A helical minibinder against bacterial cyclic pyranopterin monophosphate synthase

The starting design is a 67-residue minibinder with two helices, and it has no reliably predicted position on its target, bacterial cyclic pyranopterin monophosphate synthase. All structures and binding effects described here are computed, not measured.

Target: MARKSSAKQPAAEKPAAKLSHLGAGGEARMVDVSGKDTTERVAVAEGHIVMQTETLDIVLNGNAVKGDVLGAARIAGIMAAKRTHQLIPLCHPLPITKVAIDIEPDHRLPGFVVQATVKVTGQTGVEMEALTAASVACLTIYDMVKAVEKGMRIEGIRLLEKTGGKSGTYRAEGHEPNEKSSKG

Starting design: MSEEEEDERFLRELDEIMERLKQLKEDVEQFVKDPSPDAERVREAFIRQFQSILEDLIELLQRRMRR

In silico complex, binder last:
């Protein structure tokens, strides 16, 4: 009654030779798609960092502290987007044309809403880059503010939008496309 | 509960998350070699898995940073 599939995928059988020559077939497809279907692809991801109202006020009212926190979080998110390909091979190094990290206070949370917008002109979307950027920006805010409040929570990491490409547009429920990014 | 024991637990939990990322990476590499007719659905599933891994990593890092 063994319903196991073949015991072991014989990756050792032809891993090196097929991997090398797969590049020829895969390379031809990649070149073909990039040459004909070069579109602007956009992904937006979001994250929230929740803190006490008192902590939010401290960050917002401390000019030097606010500048350091938001600036560092923006830089970290941008770098993370550009380095995502080092973590996930699906993301070959892409010619990312824009990374924007928008950090806005939200007194209802309370805390900050972080949105990462990543654009590429090419054949592959940048969803993972946007998710990574939002996540790292949130972590940077946490790290810089934790001396004031260790109990902050990062939550709501999710993809809000993707546009471009053959598969069409995705938008998370409730997200409105506020950024007019059709101008490359 | 000593800091050493907390460090070891953190590293074990981090290793588990990194193993999930490694498995996702290997699954993606296999997909690139043998794309399916449902390539967009498969790519969306990979993105969902990556999002879940990020959420768990963030939770782990926040618990560590609270200490």
């Amino acid at each position: 009654m063994a319903r196991k599939s073949s015991a072991k995928q014989p990756a050792a059988e032809k891993p090196a030779a097929k991997l090398s020559h797969l590049g020829a077939g895969g390379e031809a497809r990649m070149v073909d798609v990039s040459g004909k279907d070069t579109t602007e692809r956009v992904a937006v991801a979001e994250g929230h960092i929740v803190m006490q109202t008192e902590t939010l006020d401290i960050v917002l009212n401390g000019n030097a502290v606010k500048g350091d926190v938001l600036g560092a979080a923006r830089i970290a998110g941008i770098m993370a987007a550009k380095r995502t390909h080092q973590l996930i091979p699906l993301c070959h190094p892409l010619p990312i044309t824009k990374v924007a990290i928008d950090i806005e206070p939200d007194h209802r949370l309370p805390g900050f809403v972080v949105q990462a917008t990543v654009k590429v002109t090419g054949q592959t979307g940048v969803e993972m880059e946007a998710l990574t950027a939002a996540s790292v920006a949130c972590l940077t805010i946490y790290d810089m503010v934790k001396a004031v409040e260790k109990g902050m929570r990062i939550e709501g990491i999710r993809l809000l939008e993707k546009t471009g490409g053959k598969s069409g547009t995705y938008r998370a429920e409730g997200h409105e496309p506020n950024e007019k990014s059709s101008k490359g | 509960m000593s800091e050493e024991e907390e460090d070891e637990r953190f590293l074990r939990e981090l290793d588990e998350i990194m193993e999930r990322l490694k498995q996702l990476k290997e699954d993606v590499e296999q997909f690139v070699k043998d794309p399916s007719p449902d390539a967009e659905r498969v790519r969306e599933a990979f993105i969902r898995q990556f999002q879940s891994i990020l959420e768990d990593l963030i939770e782990l890092l926040q618990r560590r940073m609270r200490r």

The first variant carries I47V and E55Q in the binder's second helix, where neither Ile47 nor Glu55 has contacts that can be assigned. The binding prediction for the pair is a gain, and both are kept. Val47 rests on target Glu127 and Met128, and Gln55 hydrogen bonds to the backbone of target Ile157. An amide can donate a hydrogen bond where a carboxylate cannot, which may help seat the helix, though neither mutation is tested alone.

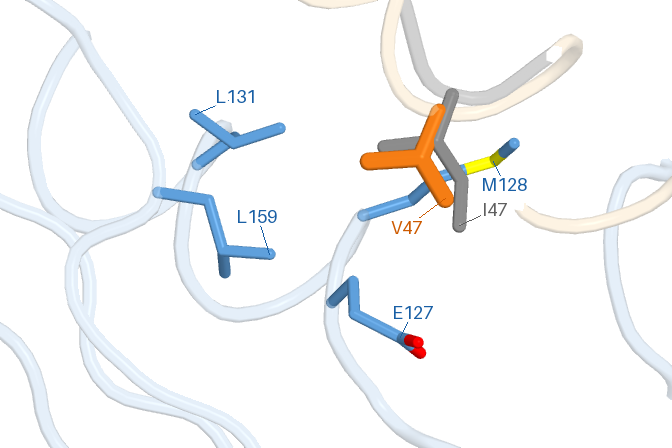
I47V beside target Glu127, Met128, Leu131 and Leu159, with the old side chain gray, the new one orange and target residues blue. Each close-up shows one of several predicted models, with close polar atoms joined by dashes; the text goes by what most predictions agree on, which may be fewer bonds.

The next variant combines V32F and I58V. Val32, in the first helix, has no lasting target contact, while Ile58 lies against target Ser135, Leu139, Ile154 and Ile157. The modelled complex is about as tight as that of the best design so far, which stands. Phe32 also stays clear of the target, and Val58 gives up only Ser135, so this largely hydrophobic patch seems to accept the smaller side chain.

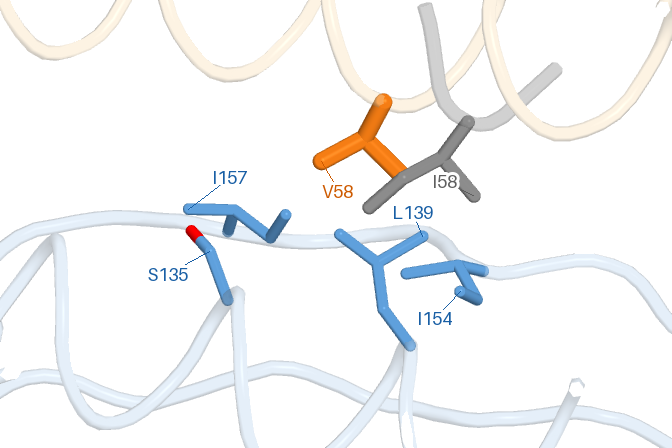
I58V among target Ser135, Leu139, Ile154 and Ile157.

V32F is then paired with E29A, which replaces a glutamate resting on target Pro89. If the binder takes on both, its predicted engagement is preserved, and neither is kept. Ala29 loses the proline, while Phe32 now reaches target Leu90 and Cys91. The two changes may offset each other, or these loop contacts may count for little.

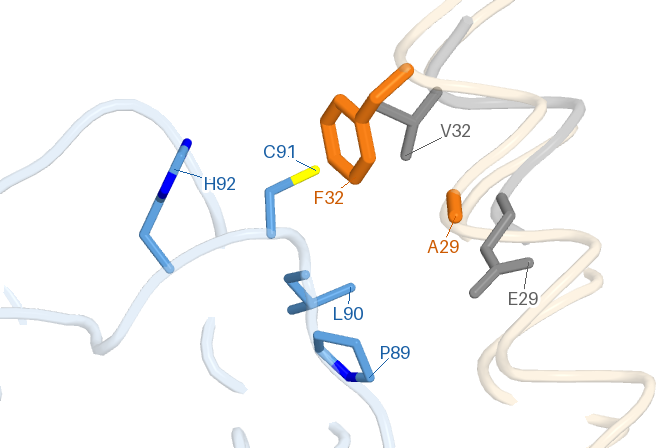
V32F and E29A near target Pro89, Leu90, Cys91 and His92.

Another variant brings together K25R, E29A, F50Y and M65F. Lys25 and Glu29 touch target Pro89, Phe50 sits against target Ile88, Met128 and Leu131, and Met65 lies on target Tyr142. The set is predicted to be beneficial for binding, and all four are carried forward. Tyr50 retains the ring's packing and adds a hydrogen bond to target Thr132, while Arg25 bonds to the backbone of target Leu87. Ala29 makes no lasting contact and Phe65 only grazes Tyr142, so the new hydrogen bonds are the likelier source of the gain.

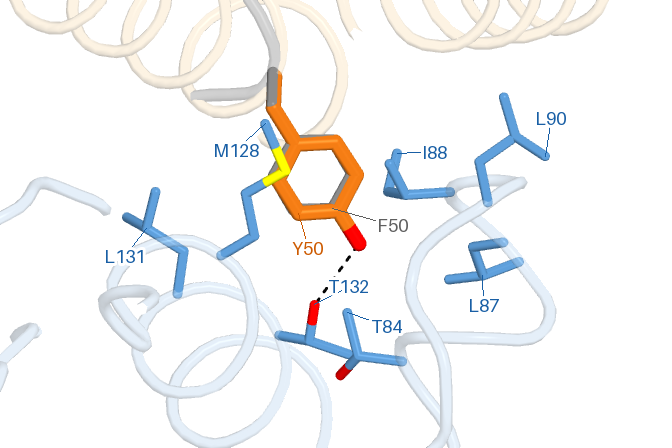
F50Y with target Ile88, Met128, Leu131 and Thr132.

K33R, F46Q, F65M and R66A follow. Lys33 is off the interface, and Phe46 and Phe65 brush target Met128 and Tyr142, respectively. Arg66 hydrogen bonds to the backbone of target Gly151 but lies close to target Arg153. The computed call is a gain, and this becomes the best design so far. Met65 settles back onto Tyr142, Ala66 leaves the target, and Arg33 and Gln46 engage no more than their predecessors. Better packing and relief of repulsion between the arginines could both contribute.

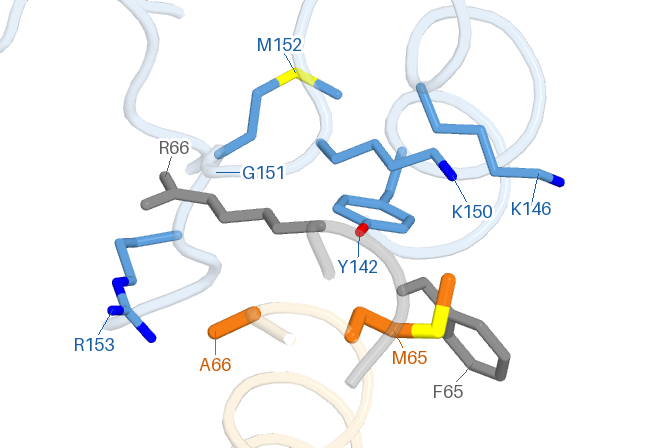
R66A and F65M near target Tyr142, Gly151 and Arg153.

In the variant with R25Q and Q62I, the replaced Arg25 lies along target Leu87, Ile88 and Pro89. Gln62 touches target Arg153 and Ile154 and bonds to the latter's backbone. The complex is predicted to hold about as tightly as before, and the pair is set aside. Gln25 retains Ile88 and Pro89, and Ile62 packs on target Tyr142 and Ile154. Nonpolar packing may make up for the lost hydrogen bond, although several other contacts also shift.

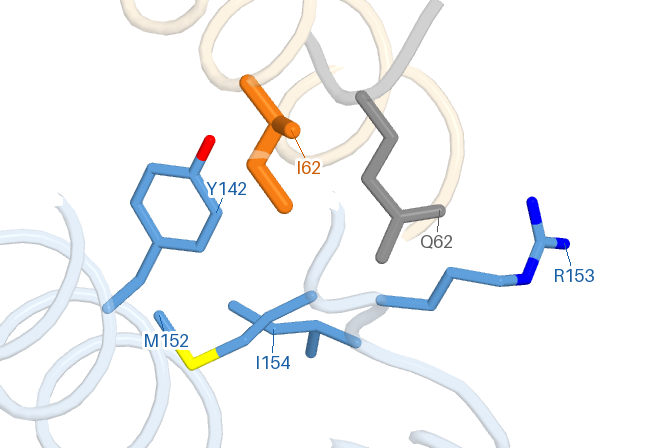
Q62I beside target Tyr142, Arg153 and Ile154.

The next mutations are A29Y, Q46Y, Y50Q and Q51D. Ala29 and Gln46 skim target Pro89 and Met128, and Tyr50 occupies its site by target Thr132. Gln51 packs on target Leu131 and Arg158 and bonds to the backbone of target Leu159. With these changes, predicted engagement is severely impaired, and none is kept. No reliable pose remains. Losing the ring at 50 and shortening and charging the side chain at 51 are plausible causes, but the added tyrosines cannot be excluded.

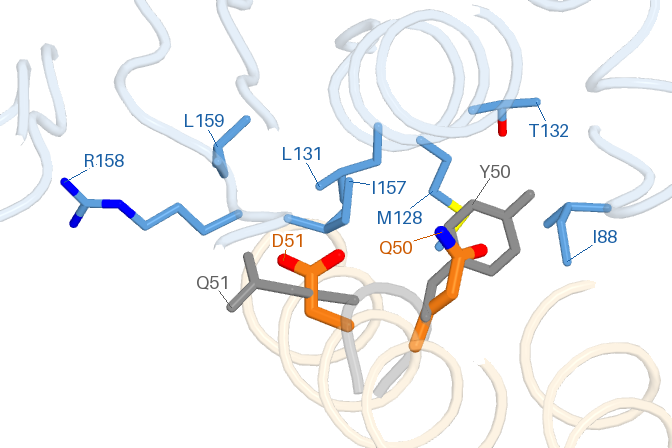
Y50Q and Q51D laid onto the earlier design's pose, near target Met128, Leu131, Thr132, Arg158 and Leu159.

R25I, A29V, R43M and Y50F alter three residues that meet the target as above, along with Arg43, which forms a salt bridge with target Glu127 and bonds to the backbone of target Gly125. The combination is expected to be strongly detrimental to binding and is dropped. The binder again cannot be placed with confidence. Phe50 supported a pose in earlier designs, so the cause may lie more in stripping several polar anchors at once.

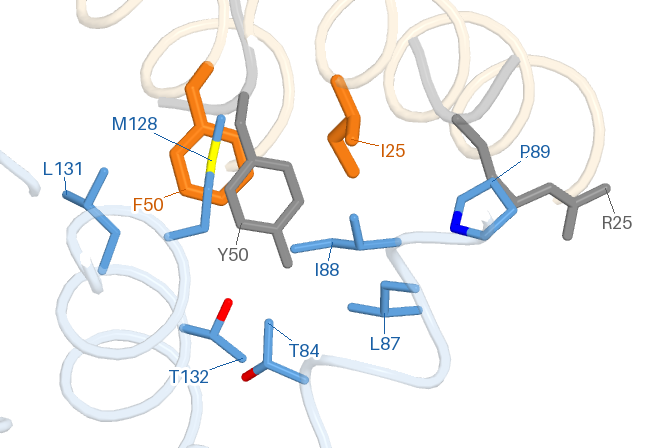
Y50F and R25I with target Leu87, Ile88, Met128 and Thr132.

V28M and R33L both fall in the first helix, where Val28 rests on target Ile88 and Arg33 has no lasting contact. The prediction is a large loss of binding, and the best design so far stands. Met28 packs on target Met128 instead, Leu33 grazes target Leu19, and binder Val32 loses target Leu90. The longer methionine may displace the helix, though the contacts do not clearly explain so large a drop.

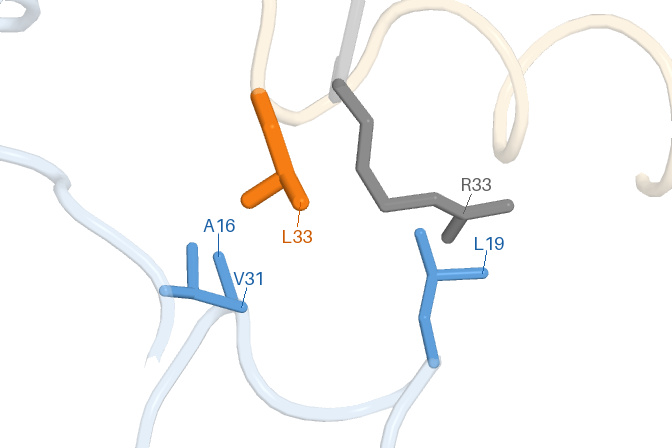
R33L with the old binder laid onto the new pose, near target Ala16, Leu19 and Val31.

E44D, I58V and Q62A each shorten a side chain in the second helix. Glu44 has no steady partner, Ile58 covers the patch around target Leu139, and Gln62 bonds to the backbone of target Ile154. The modelled complex binds more tightly than the best design so far, and all three are adopted. Asp44 forms a salt bridge with target Lys162, despite the like charge of nearby target Glu127. Val58 retains Leu139 and Ile154, and Ala62 packs on target Tyr142 and hydrogen bonds to it through its own backbone. Binder Glu40 and Gln55 gain bonds to the backbone of target Ser167 and Gly156, respectively, suggesting that the helix sits closer. I58V was neutral alongside V32F, so it may not be the driver.

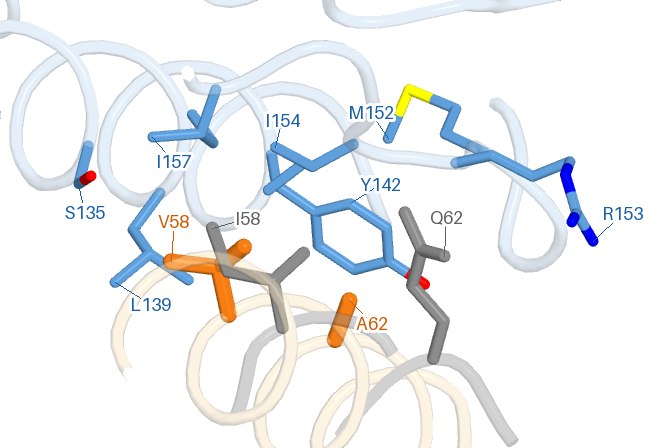
I58V and Q62A among target Leu139, Tyr142, Ile154 and Ile157.

The following variant carries R25P, Q46F and L61F. Arg25 bonds to target Leu87 and packs on Ile88, Gln46 skims target Met128, and Leu61 rests on target Leu139. If the binder takes these on, its computed engagement is greatly weakened, so they are discarded. No dependable pose is found. Proline probably disturbs the first helix, and Phe61 may crowd Leu139, whereas Phe46 was tolerated earlier.

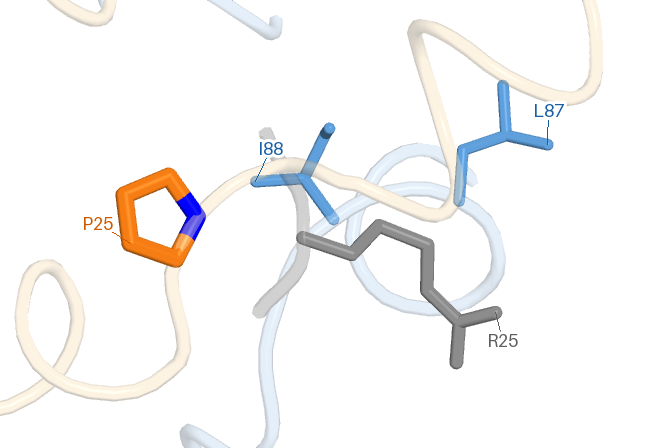
R25P laid onto the earlier design's pose, beside target Leu87 and Ile88.

R25M replaces the same arginine, together with R67K at the binder's terminus, where Arg67 lightly touches target Lys150. The pair is predicted to be highly detrimental to binding and is not kept. Met25 preserves the packing on Leu87 and Ile88 but cannot make the hydrogen bond, and Lys67 leaves the target. Binder Glu40 also loses its bonds to the backbone of target Lys166 and Ser167, and Tyr50 shifts from Ile88 to Leu87. Since lysine and glutamine were tolerated at 25, the position may need a polar tip more than arginine itself.

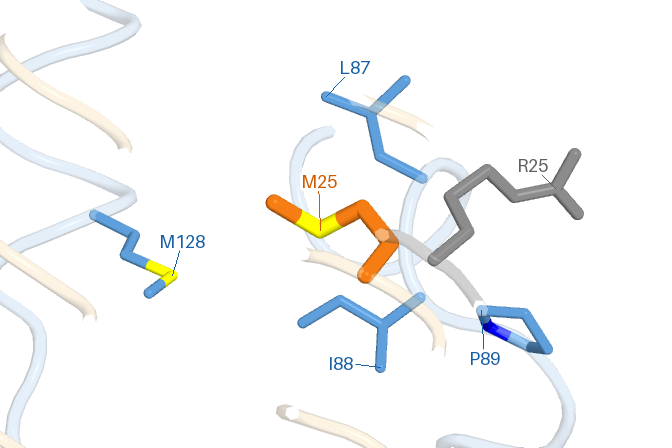
R25M near target Leu87, Ile88, Pro89 and Met128.

Next come E40Q, L54K and M65F. Glu40 hydrogen bonds to target Lys166 and Ser167, Leu54 packs on target Leu131, and Met65 lies on target Tyr142. The computed call is a large loss of binding, and the variant is rejected. Its position on the target is uncertain. Phe65 was compatible with a pose before, so a lysine charge against Leu131 or the loss of the Glu40 carboxylate is the likelier cause.

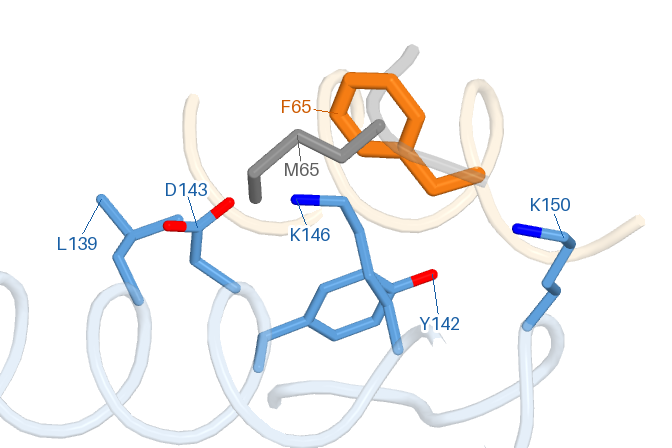
M65F laid onto the earlier design's pose, near target Leu139, Tyr142 and Asp143.

K22R and F31A change two residues of the first helix that have no lasting target contact. The complex is predicted to be tighter than that of the best design so far, and both are retained. Arg22 and Ala31 also stay off the target, so direct contacts do not explain the gain. An effect on the binder's own fold is possible.

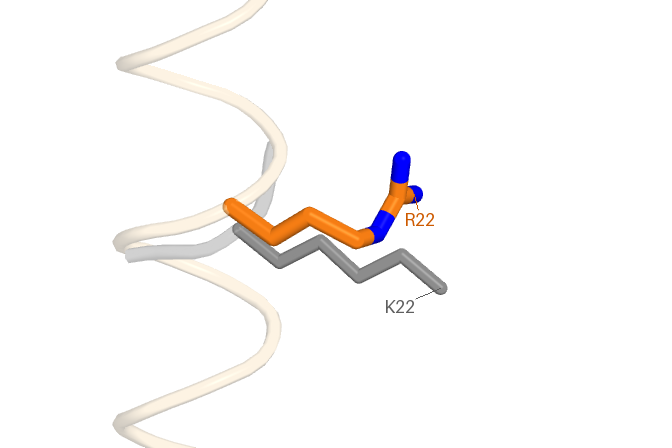
K22R, with no target residue close enough to be drawn.

R43L, Y50N and A62K replace the arginine paired with target Glu127, the tyrosine bonded to target Thr132 and the alanine against target Tyr142. With them, predicted engagement is sharply impaired, and they are not adopted. The binder has no trustworthy pose. Leucine cannot form the salt bridge, asparagine cannot fill the ring's space, and lysine may crowd Tyr142, so any of the three could be responsible.

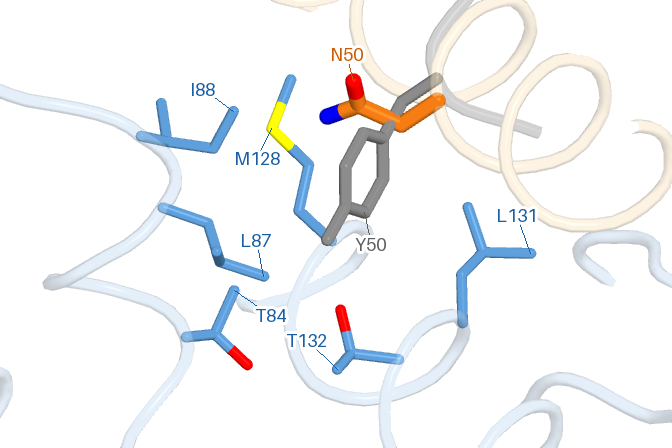
Y50N laid onto the earlier design's pose, among target Ile88, Met128, Leu131 and Thr132.

The best design overall is the variant that adds K22R and F31A. It is predicted to bind far better than the starting design, with a confidently modelled interface.

Final design: MSEEEEDERFLRELDEIMERLRQLREDVAQAVRDPSPDAERVRDAQVRQYQSILQDLVELLARRMAR

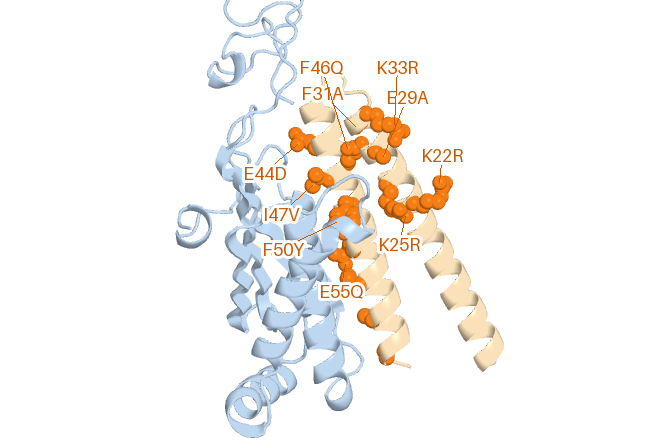
The whole final complex, with the target pale blue, the binder pale orange and side chains that differ from the start as orange spheres.

The predictions favor a binder whose second helix carries most of the interface, although the grouped mutations leave individual contributions uncertain. Along its nonpolar face they favor Val47 on target Met128, an aromatic ring at 50, preferably a tyrosine reaching target Thr132, and Leu54 on target Leu131. Val58 and Leu61 cover target Leu139, and Ala62 and Met65 meet target Tyr142. Around this face they favor polar anchors: Glu40 at target Lys166 and Ser167, Arg43 at target Glu127, Asp44 at target Lys162, and Gln51 and Gln55 along the target backbone from Ile154 to Leu159. The first helix contributes a polar residue at 25, arginine in the best design, and a compact Val28 against target Ile88.

The predictions disfavor variants with nonpolar residues at 25 or 43, proline within the first helix, a nonaromatic polar residue at 50, a charge at 51 or 54, or extra bulk at 28 or 61. They also lean against an arginine at 66, next to the target's Arg153.